# Changing a minibinder against a Flavobacterium cysteine-rich secretory protein family protein

Target sequence: MKSVAIIVLFLLGFQQEVEVTKLDSNLFDKINAIRIENKCAVLIRDKNLDQAAENQAKYIANKEVLDHVQKENSRTKELVDRVKVFGSNKYVLVAENLLFTSVPKNPIDYAVLTEKMKSLWENSPSHLKNIKNSEYNYTGFGFALNKSKTKIYVVQVFGKK

Starting binder: MTPEQRREARRIKRELRRMIADPRALRRPENQRRFAALLDRLQEIVDRSGGSEEDADLLSFTLASDEFLVVFDRGDNIFALEPAPLQRLN

Computed backbone of the complex, before any changes:
């Protein structure tokens, strides 16, 4: 039936894509709000750290596993490897926070979603320790959906030059 | 929730608690996939039944261990891994 096929395609076409730019800007601002509250200098965005974070986010989203290590990939195996591959040799200290969350039902409220991401890390002492560590001046973020587009994987990389 | 839904949701929560309490095992990909599938199943139960105050402990909870933290909040679930140690370059 032509009408049924058209209706199905229309419904699939109305499924909202996750807007990574909104996730990024909202989460970055919320993480820096934590820094300000803790009397730390705000983190400066670095494209090289973004690339390292995105590489890890794509890997863990594809594998559907939270892991700091890419066991199959020797060049990008550990965080330091990813920073070397995508960054310069100017970073002396790095750290990484990971999470995943379910993709919310449409419409997506990005302020609410990123508040939940921020709160999870803020309420975890080890993740918060990375966020408020005054040695870091630079950060990057990576976001990736799993294959079924049901989960968002998020990586934040911190760096000191 | 129906009584059957509540029994299943409580069984799922007990299993999630057991799994997160063994972080070495949970680091294995097959176990993380099973953990995520249980979260998805709990999400389905919550979505189909709606929420009531008598089921509050199944609709919203936090589970934590040395390496993992999960927050489940009315079908929203967030799962995080302990940060790797600080890494020096050079």

All structures and outcomes here are computed predictions, unconfirmed by experiment.

## Candidate 1: E82→P and Q87→Y

Changing the binder by E82→P and Q87→Y is disfavored by the calculation, so the starting design remains the running best. In the binder's loop, P82 gives up a hydrogen bond to target S126. In the following strand, Y87 adds packing on target L79 and V94 but loses a hydrogen bond to the V80 backbone. Proline's rigidity or tyrosine's bulk could be responsible.

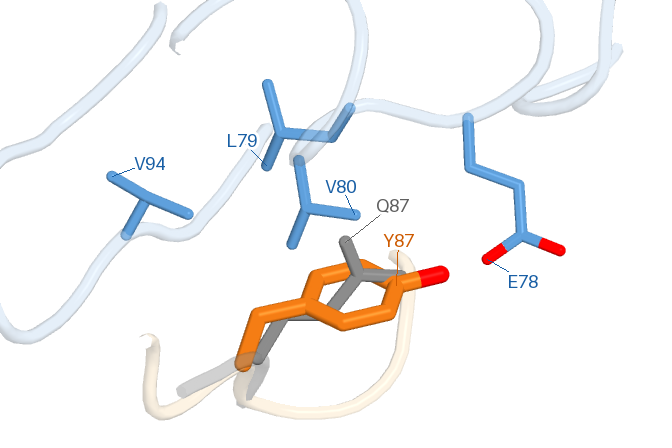
Q87→Y near target L79, V80 and V94, with the old side chain gray, the new one orange and target residues blue. Only one of the repeated predictions is pictured each time, with dashes for its possible hydrogen bonds; the text follows the consensus of the predictions, so the two can differ.

## Candidate 2: R48→A and E82→S

The calculation favors R48→A with E82→S, making this the running best. Helix position 48 has no lasting target contact either way. S82 keeps the backbone hydrogen bond to target H68 and drops the bond to S126, which therefore looks dispensable. Nearby, binder A84 gains a backbone pairing with target E96. A small serine may let the loop settle, though neither change is tested alone.

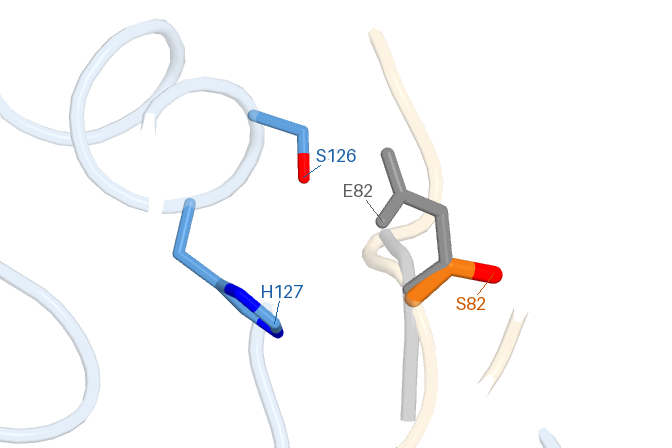
E82→S beside target S126 and H127.

## Candidate 3: L69→G and Q87→Y

L69→G with Q87→Y is strongly disfavored and is dropped. Glycine removes the packing on target L120 and may loosen its own strand. Y87 keeps its backbone pairing with target V94 but loses contact with V80. The binder also shifts, and its R27 loses a salt bridge to target D67. Both candidates carrying Y87 fare worse, which casts suspicion on it without isolating it.

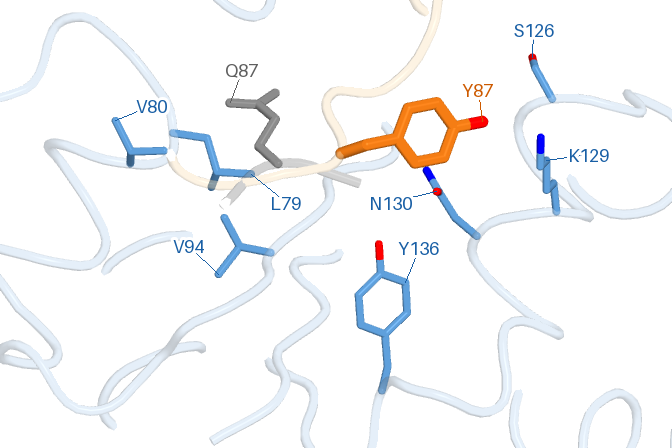
Q87→Y with target residues including L79, V80 and V94.

## Candidate 4: N77→Q and A84→Q

N77→Q and A84→Q are favored together and join the running best. One methylene longer than asparagine, Q77 adds packing and a hydrogen bond at target S102 while preserving the strand pairing there. In the loop, Q84 repeats alanine's contacts with target H68, E96 and N130, so the visible gain is at position 77.

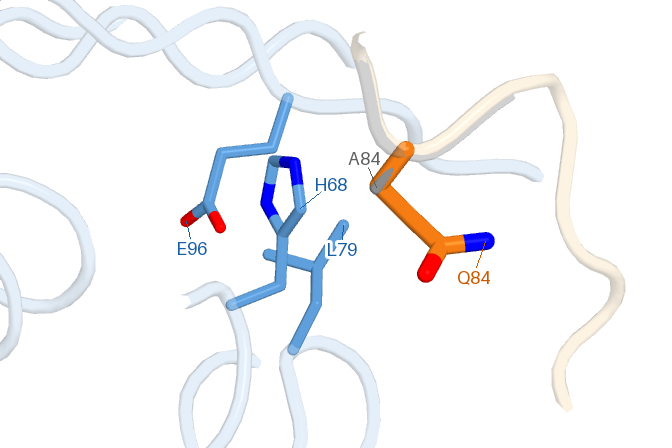
A84→Q among target H68, L79 and E96.

## Candidate 5: L69→M and Q84→A

The calculation is indifferent to L69→M with Q84→A, and the running best stands. Methionine covers target L120 as leucine does, and A84 retains the loop's backbone hydrogen bonds. Unless the two changes offset each other, this suggests the previous gain owes more to Q77 than to Q84.

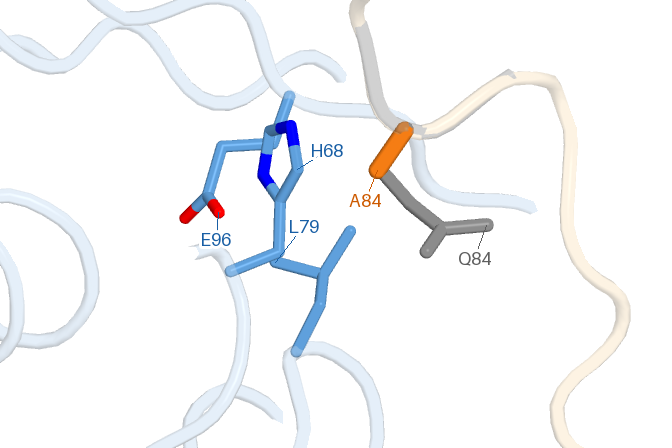
Q84→A among target H68, L79 and E96.

## Candidate 6: Q77→L and F79→N

Q77→L with F79→N is heavily disfavored, and neither is kept. Both strand positions hold their backbone pairing, but L77 trades packing on target S102 for F100. N79 still touches target F100 but no longer reaches L66. A short polar side chain plausibly leaves that hydrophobic patch poorly covered, although L77 may share the blame.

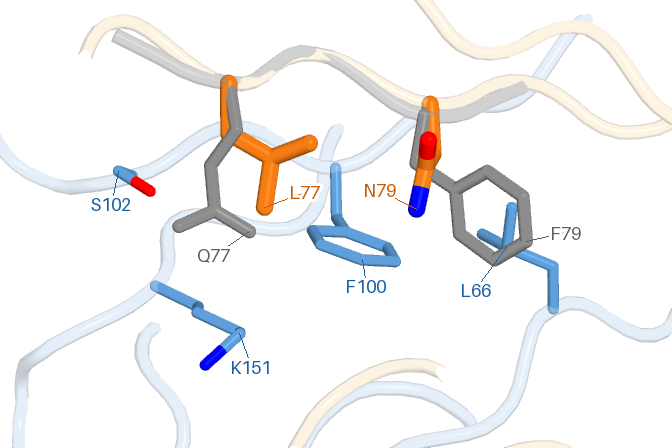
Q77→L and F79→N with target L66, F100, S102 and K151.

## Candidate 7: Q77→Y and L81→R

Q77→Y with L81→R is favored by the calculation and becomes the running best. The tyrosine ring lies against target F100, S102 and K151, and Y77 also hydrogen-bonds to K151. Along the same strand, R81 preserves packing on target L66 while adding a hydrogen bond to its backbone and a salt bridge with D67. Each new side chain combines nonpolar surface with a polar tip, and either could drive the gain.

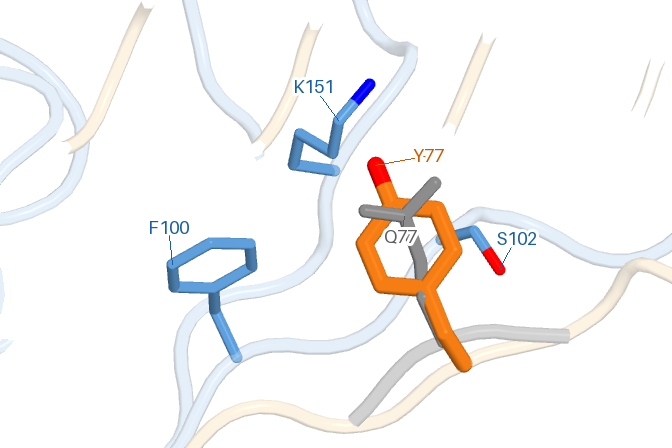
Q77→Y against target F100, S102 and K151.

## Candidate 8: P29→Y and D40→Y

P29→Y and D40→Y come out about level with the running best and are not carried forward. On the binder's contacting helix, Y29 reaches beyond target V65 to K63, D67 and K71. Y40 exchanges a salt bridge with target K151 for packing on T150. The gains and losses may cancel.

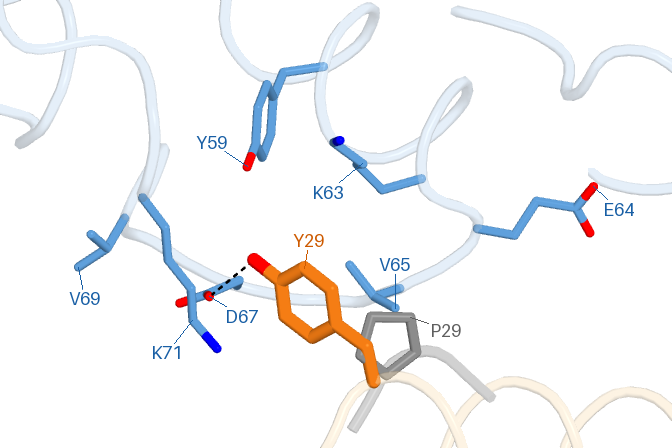
P29→Y near target K63, V65, D67 and K71.

## Candidate 9: F79→Q and R81→I

Neither favored nor disfavored, F79→Q with R81→I leaves the running best in place. Q79 touches both target L66 and F100, unlike the shorter asparagine, suggesting that reach matters more here than aromaticity. I81 packs against target L66 and L98 but cannot form the D67 salt bridge. Binder R27 takes up that bridge, perhaps compensating.

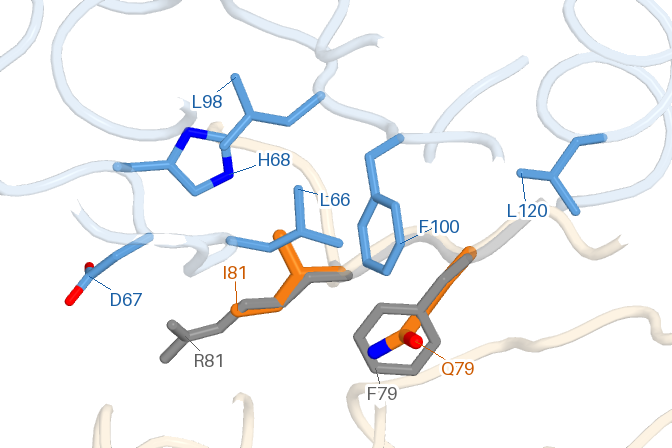
R81→I and F79→Q with target L66, D67, L98 and F100.

## Candidate 10: P29→M and Q84→L

P29→M with Q84→L makes no appreciable difference and is set aside. M29 extends the helix's contact from target V65 to K63. L84 matches glutamine's packing on target H68, L79 and E96 and keeps the backbone hydrogen bonds, fitting a position that works mostly through its main chain.

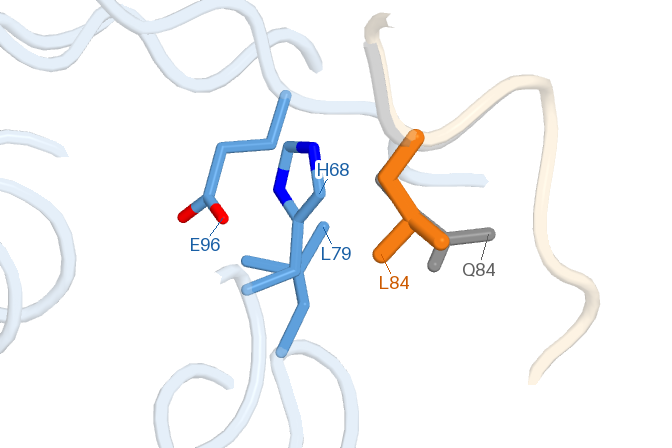
Q84→L among target H68, L79 and E96.

## Candidate 11: D47→A and S82→N

With D47→A and S82→N, the result is essentially unchanged, as is the running best. A47 removes the helix's salt bridge to target K105, so that bridge appears to contribute little. N82 makes the same backbone hydrogen bond to target H68 as serine.

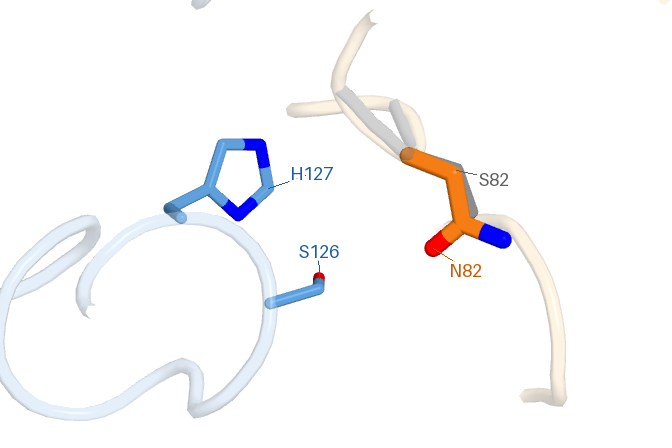
S82→N beside target S126 and H127.

## Candidate 12: D47→M and V71→I

The calculation shows no preference for D47→M with V71→I, so neither is adopted. M47 replaces the salt bridge to target K105 with packing against that lysine. On its strand, I71 meets target L120 just as valine does, and the extra carbon finds no new partner.

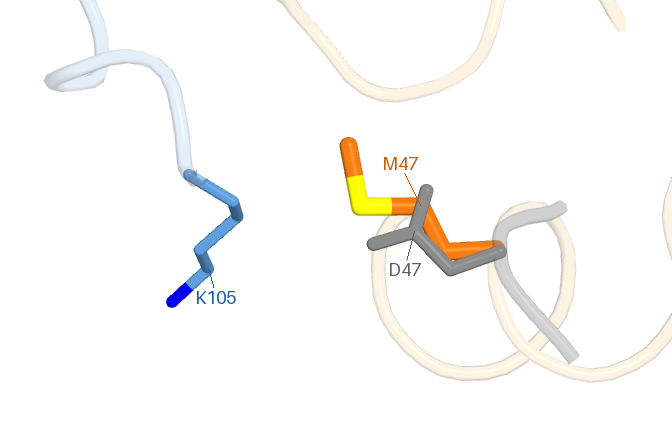
D47→M next to target K105.

## Candidate 13: Y77→F and I78→L

Y77→F with I78→L roughly ties the running best, which stays. F77 retains the ring's packing but loses the hydrogen bond to target K151, implying that the ring matters more than the hydroxyl. L78 loses target L99 yet still sits against T101, K116, M117 and L120.

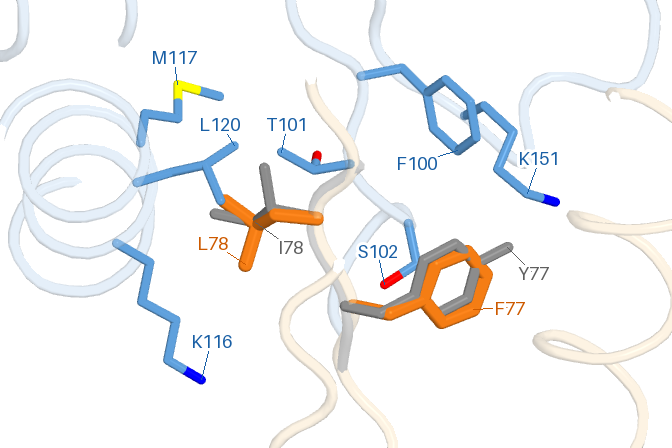
I78→L and Y77→F with target F100, T101, M117, L120 and K151.

## Candidate 14: R28→N and R33→Q

R28→N and R33→Q are neutral in the calculation and are not retained. Loop residue R28 only grazes target V65, and N28 has no persistent contact. On the helix, Q33 reproduces arginine's hydrogen bond to the target K63 backbone and its packing on E64, neither of which requires a positive charge.

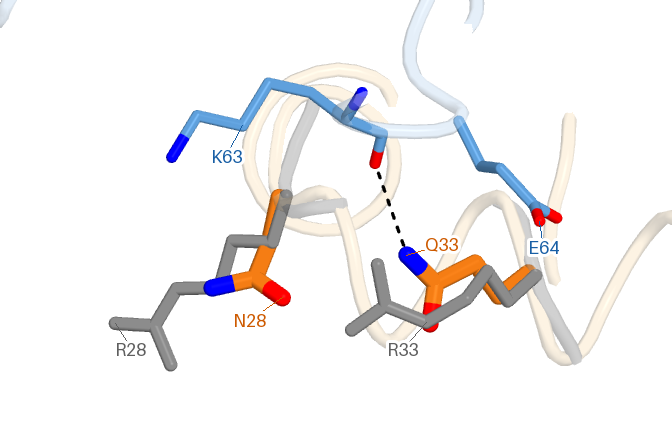
R33→Q and R28→N with target K63 and E64.

## Candidate 15: D73→E and L89→T

D73→E with L89→T fares about as well as the running best and does not replace it. E73 preserves the salt bridge to target K116. Threonine suits a strand, and T89 keeps the backbone pairing with target V92. It loses packing on target V80, K84 and L93, but new hydrogen bonds to K84 and Y91 may make up for that.

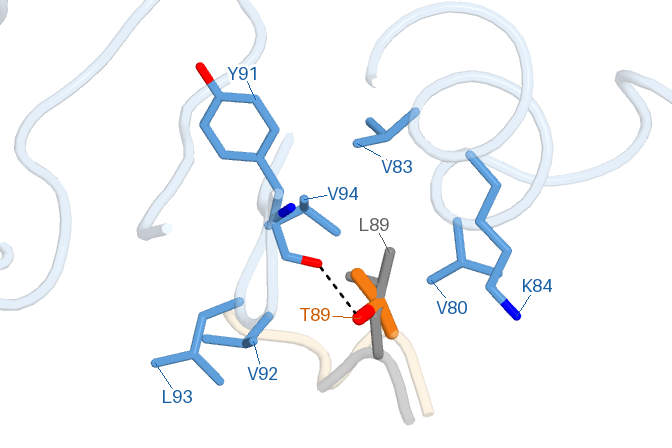
L89→T among target V80, K84, Y91, V92 and V94.

## The overall best and what this target wants

Candidate 7 is the overall best, strongly favored over the start and with a confidently predicted interface. It carries R48→A, N77→Y, L81→R, E82→S and A84→Q.

Final binder: MTPEQRREARRIKRELRRMIADPRALRRPENQRRFAALLDRLQEIVDASGGSEEDADLLSFTLASDEFLVVFDRGDYIFARSPQPLQRLN

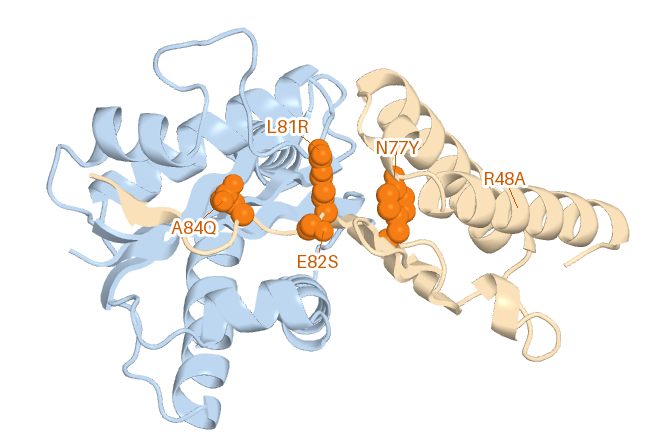
The final complex, with the target pale blue, the binder pale orange and side chains that differ from the start as orange spheres.

The predictions favor a binder that pairs its backbone with the target's strands: binder positions 77 and 79 with target S102 and F100, position 84 with E96, and positions 87 and 89 with V94 and V92.

On that frame, they favor an aromatic ring at binder 77, a branched hydrophobic residue at 78, and a side chain at 79 long enough to span target L66 and F100. Binder 69 and 71 suit nonpolar residues that cover target L120. Arginine at 81 complements target L66 and D67, though isoleucine is tolerated alongside Q79, and serine or asparagine fits at 82. Binder positions 28, 29, 33, 47 and 84 accept varied side chains.

The combinations to avoid are tyrosine at 87 with either glycine at 69 or proline at 82, and asparagine at 79 with leucine at 77. Because the changes come in pairs, each single-position preference remains an inference.